The starting design was a 114-residue nanobody for which prediction found no reliable placement on its target, a cytoplasmic protein from Oceanospirillaceae (possibly one domain of it). All structures and binding outcomes here were computed, not measured.

Target sequence: MQIDDAPDEGVIAIPYERLDKATLDAIAEDFVTREGTDYGDVEYSLQDKIAQVIEQLRRGEATLLYDPVQQTCHIQLTATLRQFGWQP

Starting nanobody: DVQLQESGGGLVQAGGSLRLSCAASGSTSSVLFTGWWRQAPGKEREFVARITSSGSTKLADSVKGRFTISIDSAENTLALQMNRLKPEDTAVYYCFALGWRPYWGQGTQVTVSS

A model of the two together, with the target as the first chain:
């Protein structure tokens, strides 16, 4: 199925379930290790932070985005996306 | 890091036009959105417009039909064309880029006199 059949929004939200585990974990790891994400207390393990991000994706509090032009995936908090004019 | 620098602000009479530009430097390989926010004195920052890598745009309701956002691929710069300006458009306009984190410019003043 081609995700780019959606209206011309450019960047597409995709269900996180469509990614294999290794890929999803790598994207989540990248997200939680970036300085701007503020994923909580340093006492939590990397595995715990990854699990937290995946739970946020399940709840809709985070969004998995695909940019078909750059062919990259990103996780962003849904509230942050709305501040920058993105609609789910 | 991404560094953003706005230009093109100034004083213009109501009904006039102004074109803002934003130059980006640094590592921009994963930018999802780029666009403009504005902040009038004593008010909260307001979303103005954003454009994606595919060219898809979104504008705030208050500026639809008057402002146009674009990317100049020859100069690799973001632009905001502002037409039929109103005094309420007076603000500092900030360029932003949202990649793995948000990046902001220092702002450029736009003043619309009645």
């Amino acid at each position: 199925m081609q995700i780019d059949d959606a209206p011309d929004e450019g960047v597409i939200a995709i269900p996180y379930e469509r990614l294999d585990k290794a890929t999803l974990d790598a994207i989540a790891e990248d997200f939680v290790t970036r300085e701007g994400t503020d994923y909580g207390d340093v006492e939590y393990s990397l595995q715990d932070k990854i699990a937290q991000v995946i739970e946020q994706l399940r709840r809709g509090e985070a969004t998995l985005l695909y940019d078909p032009v750059q062919q990259t995936c990103h996780i962003q908090l849904t509230a942050t996306l709305r501040q920058f004019g993105w609609q789910p | 890091d991404v560094q953003l620098q706005e230009s093109g602000g100034g004083l213009v009479q109501a009904g006039g036009s102004l074109r803002l530009s934003c130059a980006a430097s640094g590592s921009t390989s994963s930018v999802l959105f780029t666009g403009w926010w504005r902040q009038a004195p004593g008010k909260e920052r307001e979303f103005v417009a954003r454009i994606t890598s595919s060219g898809s745009t979104k504008l705030a309701d208050s500026v639809k039909g008057r402002f146009t956002i674009s990317i100049d691929s020859a100069e690799n710069t973001l632009a905001l064309q502002m037409n039929r300006l109103k005094p309420e458009d007076t603000a500092v306009y900030y360029c932003f880029a949202l990649g793995w984190r948000p990046y902001w410019g220092q702002g450029t003043q736009v003043t619309v006199s009645s």

Residues are numbered sequentially along each chain, not by an antibody scheme. Every mutation was made in the nanobody, and each mutant was built on and compared with the current lead.

## Mutant 1

Serine 30 to glycine and leucine 32 to tyrosine, both in CDR1, raised predicted affinity and were kept. A defined pose emerged, with the Gly30 backbone hydrogen-bonded to target Gln70 and Tyr32 against target Val11, Leu65 and His74. An aromatic ring plausibly suited this partly hydrophobic patch, though neither mutation was tested alone.

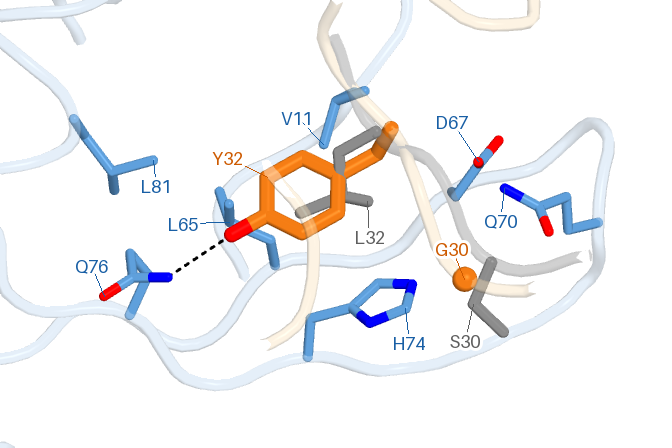
Serine 30 to glycine and leucine 32 to tyrosine (old side chains gray, new orange), with target Val11, Leu65, Gln70 and His74 in blue. Dashes in these pictures mark polar contacts in a single prediction; some don't hold up in repeat predictions, and the text doesn't count them.

## Mutant 2

Threonine 52 to aspartate (CDR2) with phenylalanine 96 to tyrosine (CDR3) came out ahead in the prediction and became the current lead. Position 52 moved its hydrogen bond from the backbone of target Glu9 to that of Val11, while the ring at 96 stayed against target Phe84. Binder Arg50 and Ser54 gained bonds to the target backbone, perhaps outweighing one lost by Ser56.

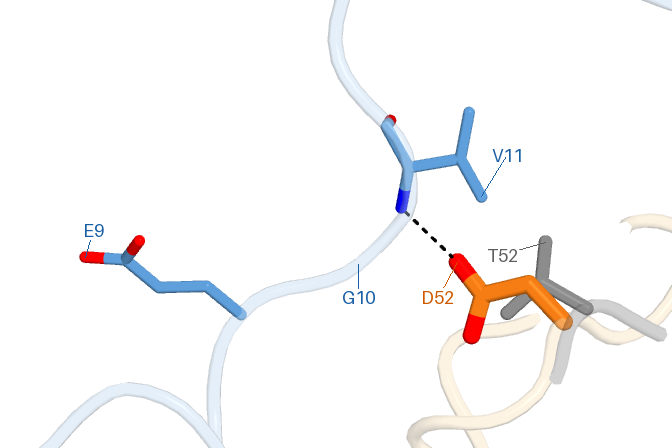
Threonine 52 to aspartate, with target Glu9, Gly10 and Val11.

## Mutant 3

Serine 53 to threonine and arginine 101 to asparagine left predicted affinity essentially unchanged and were not kept. Thr53 preserved the hydrogen bond to target Asp67 and reached Gln70, while Asn101 bonded to the backbone of target Glu35. Binder Ser54 lost its bond to target Glu9, possibly offsetting these gains.

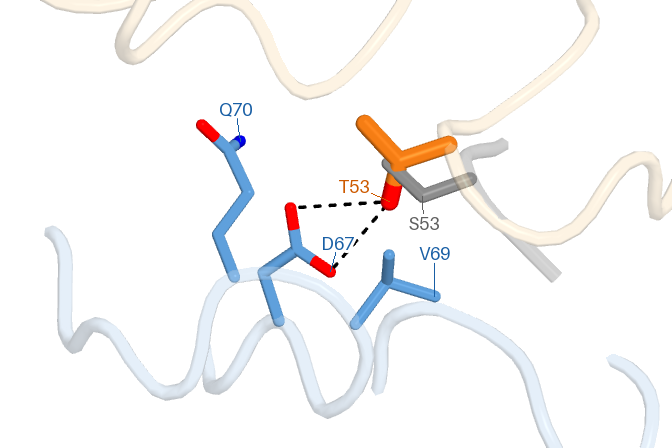
Serine 53 to threonine, with target Asp67, Val69 and Gln70.

## Mutant 4

Phenylalanine 33 to leucine with serine 53 to threonine scored below the current lead. The smaller Leu33 still met target Trp86 but no longer Val11, and Thr53 stayed bonded to target Asp67. Hydrogen bonds lost by binder Arg50 and Ser54 may have contributed to the decline.

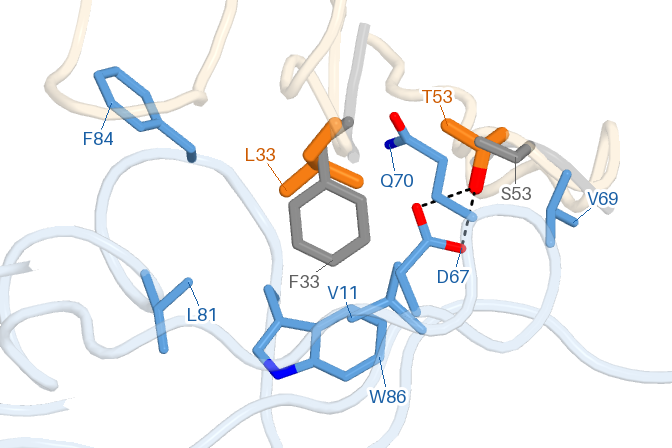
Phenylalanine 33 to leucine and serine 53 to threonine, with target Val11, Asp67 and Trp86.

## Mutant 5

Phenylalanine 33 to leucine, arginine 50 to phenylalanine and arginine 101 to asparagine were together computed to be favorable and were carried forward. In CDR2, Phe50 gave up arginine's bonds to the target backbone and lay against target Gly85 and Trp86. Leu33 kept target Trp86, and Asn101 grazed target Arg34 and Glu35. The latter two mutations had appeared earlier without a gain, which pointed toward Phe50 without isolating it.

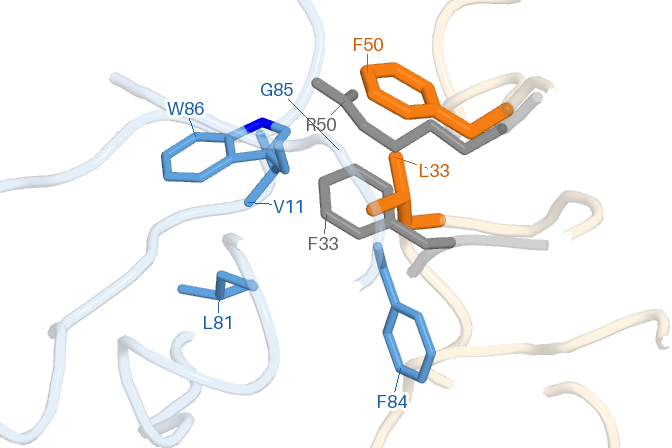
Arginine 50 to phenylalanine and phenylalanine 33 to leucine, with target Val11, Gly85 and Trp86.

## Mutant 6

With serine 29 to arginine and serine 53 to threonine, predicted affinity fell. Arg29, like serine, only brushed target Gln70. Thr53 added packing against target Asp67 and Gln70, but binder Trp100 parted from target Thr72. The contacts gave no clear cause.

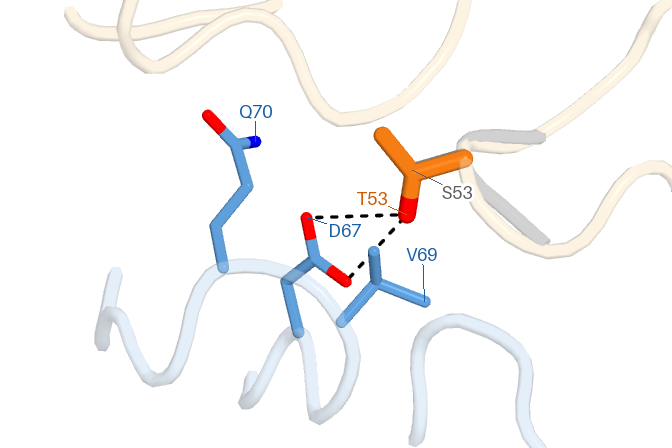
Serine 53 to threonine, beside target Asp67, Val69 and Gln70.

## Mutant 7

Serine 53 to lysine with tyrosine 96 to valine came out far behind in the prediction. No dependable pose remained. Ser53 had bonded to target Asp67 and Tyr96 had rested on target Phe84, so either crowding by lysine or loss of the ring could have been responsible.

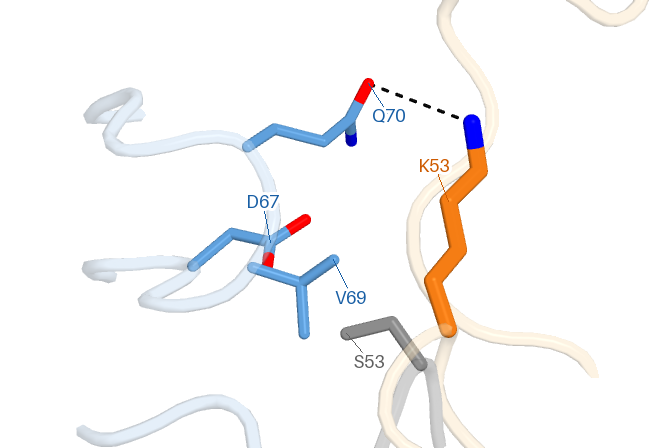
Serine 53 to lysine, with target Asp67, Val69 and Gln70.

## Mutant 8

Leucine 33 to serine and serine 53 to leucine made binding much less likely, by the model. The nanobody could not be placed reliably. Serine presumably offered target Trp86 little hydrophobic surface, and a leucine side chain could not hydrogen-bond to target Asp67.

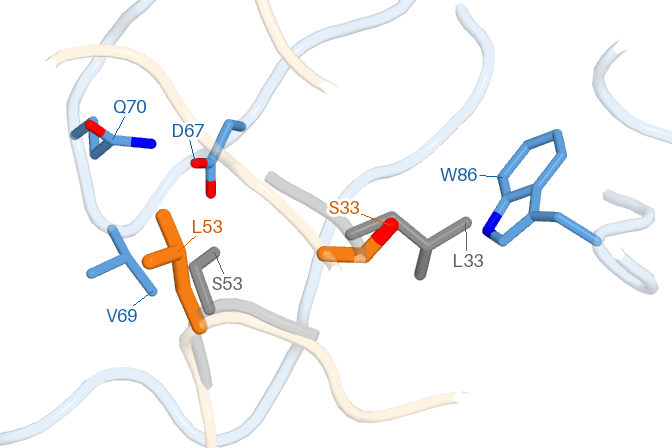
Leucine 33 to serine and serine 53 to leucine, overlaid on the earlier pose, with target Asp67, Val69 and Trp86.

## Mutant 9

Glycine 30 to lysine with serine 54 to asparagine sharply lowered predicted affinity. Position 30 lost its backbone bond to target Gln70, suggesting that the loop relied on glycine's small size or flexibility. Asn54 traded target Glu9 for Asp8 and Val69, and binder Trp100 withdrew from target Thr72 and His74.

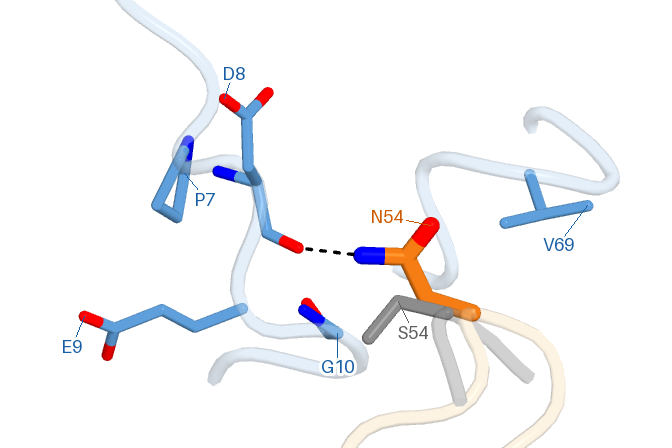
Serine 54 to asparagine, with target Asp8, Glu9 and Val69.

## Mutant 10

Leucine 33 to tyrosine with tyrosine 96 to threonine was computed to be strongly unfavorable. The pose became uncertain, including these positions' contacts with target Trp86 and Phe84. Since position 33 had once accommodated phenylalanine, losing the ring at 96 seemed the likelier, though unproven, cause.

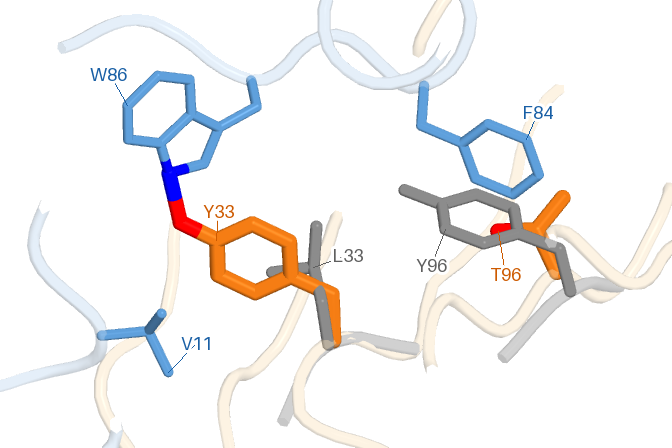
Leucine 33 to tyrosine and tyrosine 96 to threonine, with target Val11, Phe84 and Trp86.

## Mutant 11

Phenylalanine 50 to lysine, leucine 98 to serine and asparagine 101 to phenylalanine together scored far below the current lead. No convincing complex formed. Phe50 and Leu98 had covered target Phe84 through Trp86, a largely nonpolar stretch that probably suited their polar replacements poorly.

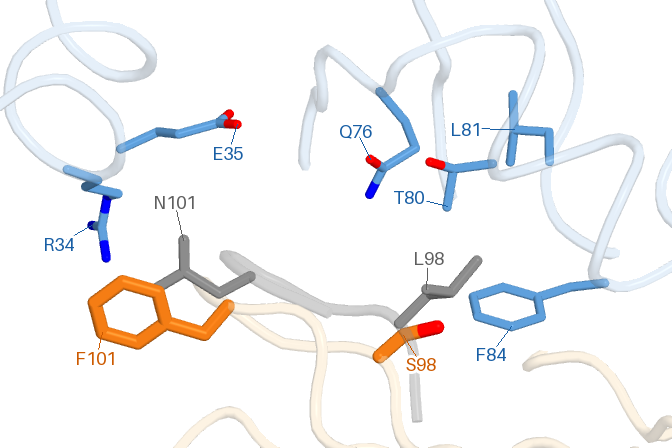
Leucine 98 to serine and asparagine 101 to phenylalanine, overlaid on the earlier pose, with target Arg34, Glu35 and Phe84.

## Mutant 12

Tyrosine 32 to tryptophan and tyrosine 96 to tryptophan lowered predicted affinity. Trp32 reached target Leu81 and Trp86 but left Asp67, and Trp96 lacked tyrosine's bond to the backbone of target Phe84. The pose shifted, perhaps to fit the larger rings, and binder Gly30 and Val31 lost their bonds to target Gln70.

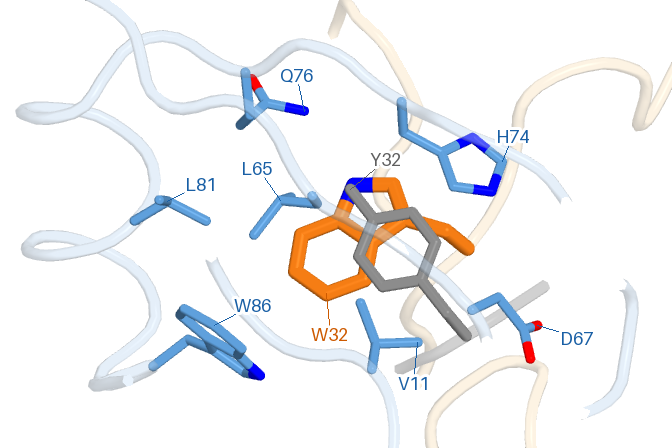
Tyrosine 32 to tryptophan, with target Leu65, His74, Leu81 and Trp86.

## Mutant 13

After tyrosine 32 to histidine, serine 56 to histidine and tryptophan 100 to aspartate, predicted affinity fell steeply. Both histidines made new hydrogen bonds, and Asp100 formed a salt bridge with target Arg34. These apparently could not replace the packing lost by position 32 against target Val11 and Leu65, and by position 100 against target Thr72 and His74.

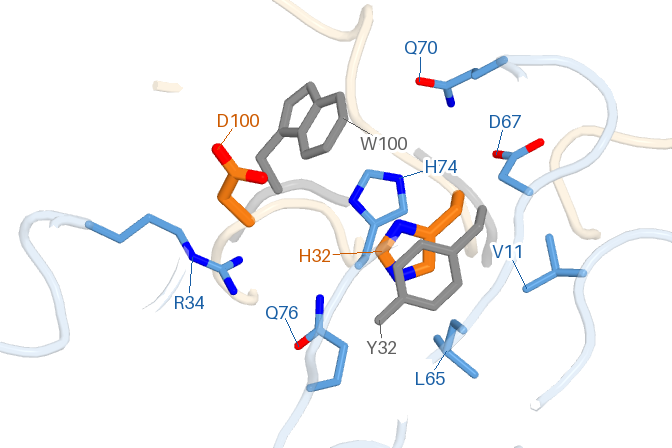
Tyrosine 32 to histidine and tryptophan 100 to aspartate, with target Val11, Arg34, Leu65 and His74.

## Mutant 14

Proline 102 to valine scored above the current lead and was kept. Proline had only skimmed target Gln76, whereas valine settled against target Phe84, probably extending the hydrophobic cluster that CDR3 formed around that ring.

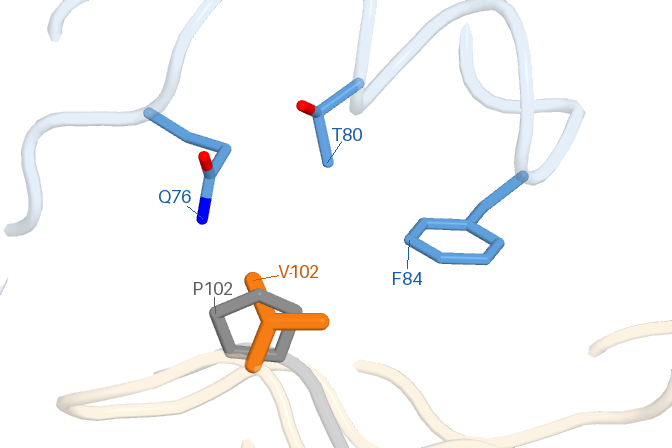
Proline 102 to valine, with target Gln76, Thr80 and Phe84.

## Mutant 15

Tyrosine 32 to phenylalanine with phenylalanine 50 to leucine came out far behind in the prediction. Phe32 retained tyrosine's partners, but Leu50 lost target Trp86 and binder Trp100 lost target Thr72. These modest changes did not fully explain so large a drop.

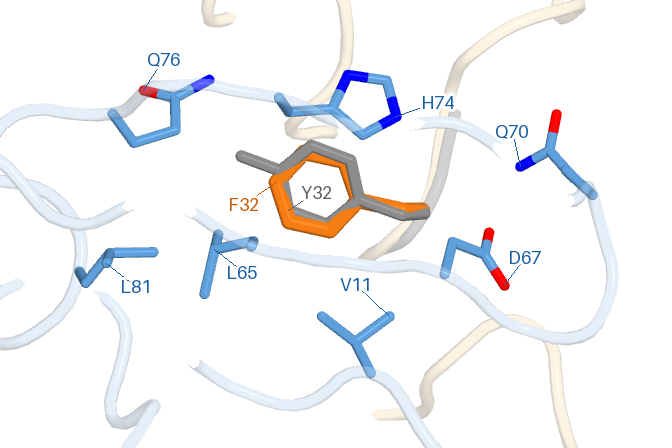
Tyrosine 32 to phenylalanine, with target Val11, Leu65, Asp67 and His74.

## Mutant 16

Serine 53 to tyrosine made the nanobody much less likely to bind, by the model. This mutation alone left it without a settled pose, suggesting that serine's niche beside target Asp67 and Val69 had no room for a ring.

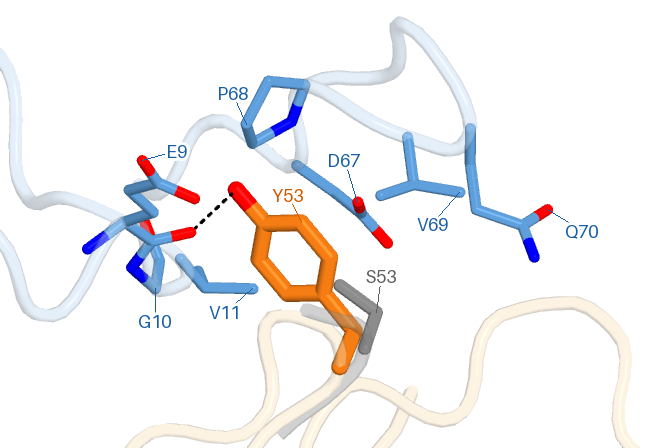
Serine 53 to tyrosine, with target Asp67, Pro68, Val69 and Gln70.

## The resulting design

Mutant 14 was the best overall, combining its valine with the mutations of mutants 1, 2 and 5. It scored far above the starting design and had a confidently predicted interface.

Final nanobody: DVQLQESGGGLVQAGGSLRLSCAASGSTSGVYLTGWWRQAPGKEREFVAFIDSSGSTKLADSVKGRFTISIDSAENTLALQMNRLKPEDTAVYYCYALGWNVYWGQGTQVTVSS

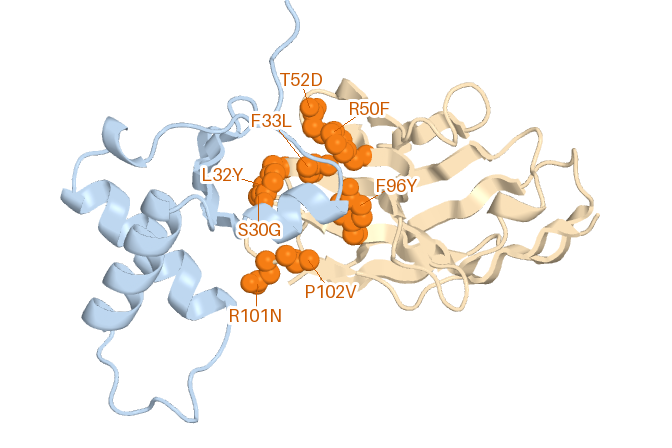
The final complex, with the target pale blue, the binder pale orange and side chains differing from the start as orange spheres.

The predictions favored hydrophobic cover over target Phe84 through Trp86. Binder Tyr96, Leu98 and Val102, with framework Trp37 and Phe47, surrounded target Phe84, while binder Leu33 and Phe50 met target Trp86. On a second patch, they favored tyrosine at binder position 32 against target Val11, Leu65 and His74, and tryptophan at 100 against target Arg34, Thr72 and His74. Small residues suited the target's Asp67–Gln70 loop, where binder Gly30 and Ser53 made hydrogen bonds.

The clearest thing to avoid was bulk at binder position 53, where even threonine never accompanied a gain. On the weaker evidence of combined mutations, the predictions also disfavored removing the rings at 50 or 96, enlarging those at 32 and 96, and trading hydrophobic packing for polar contacts.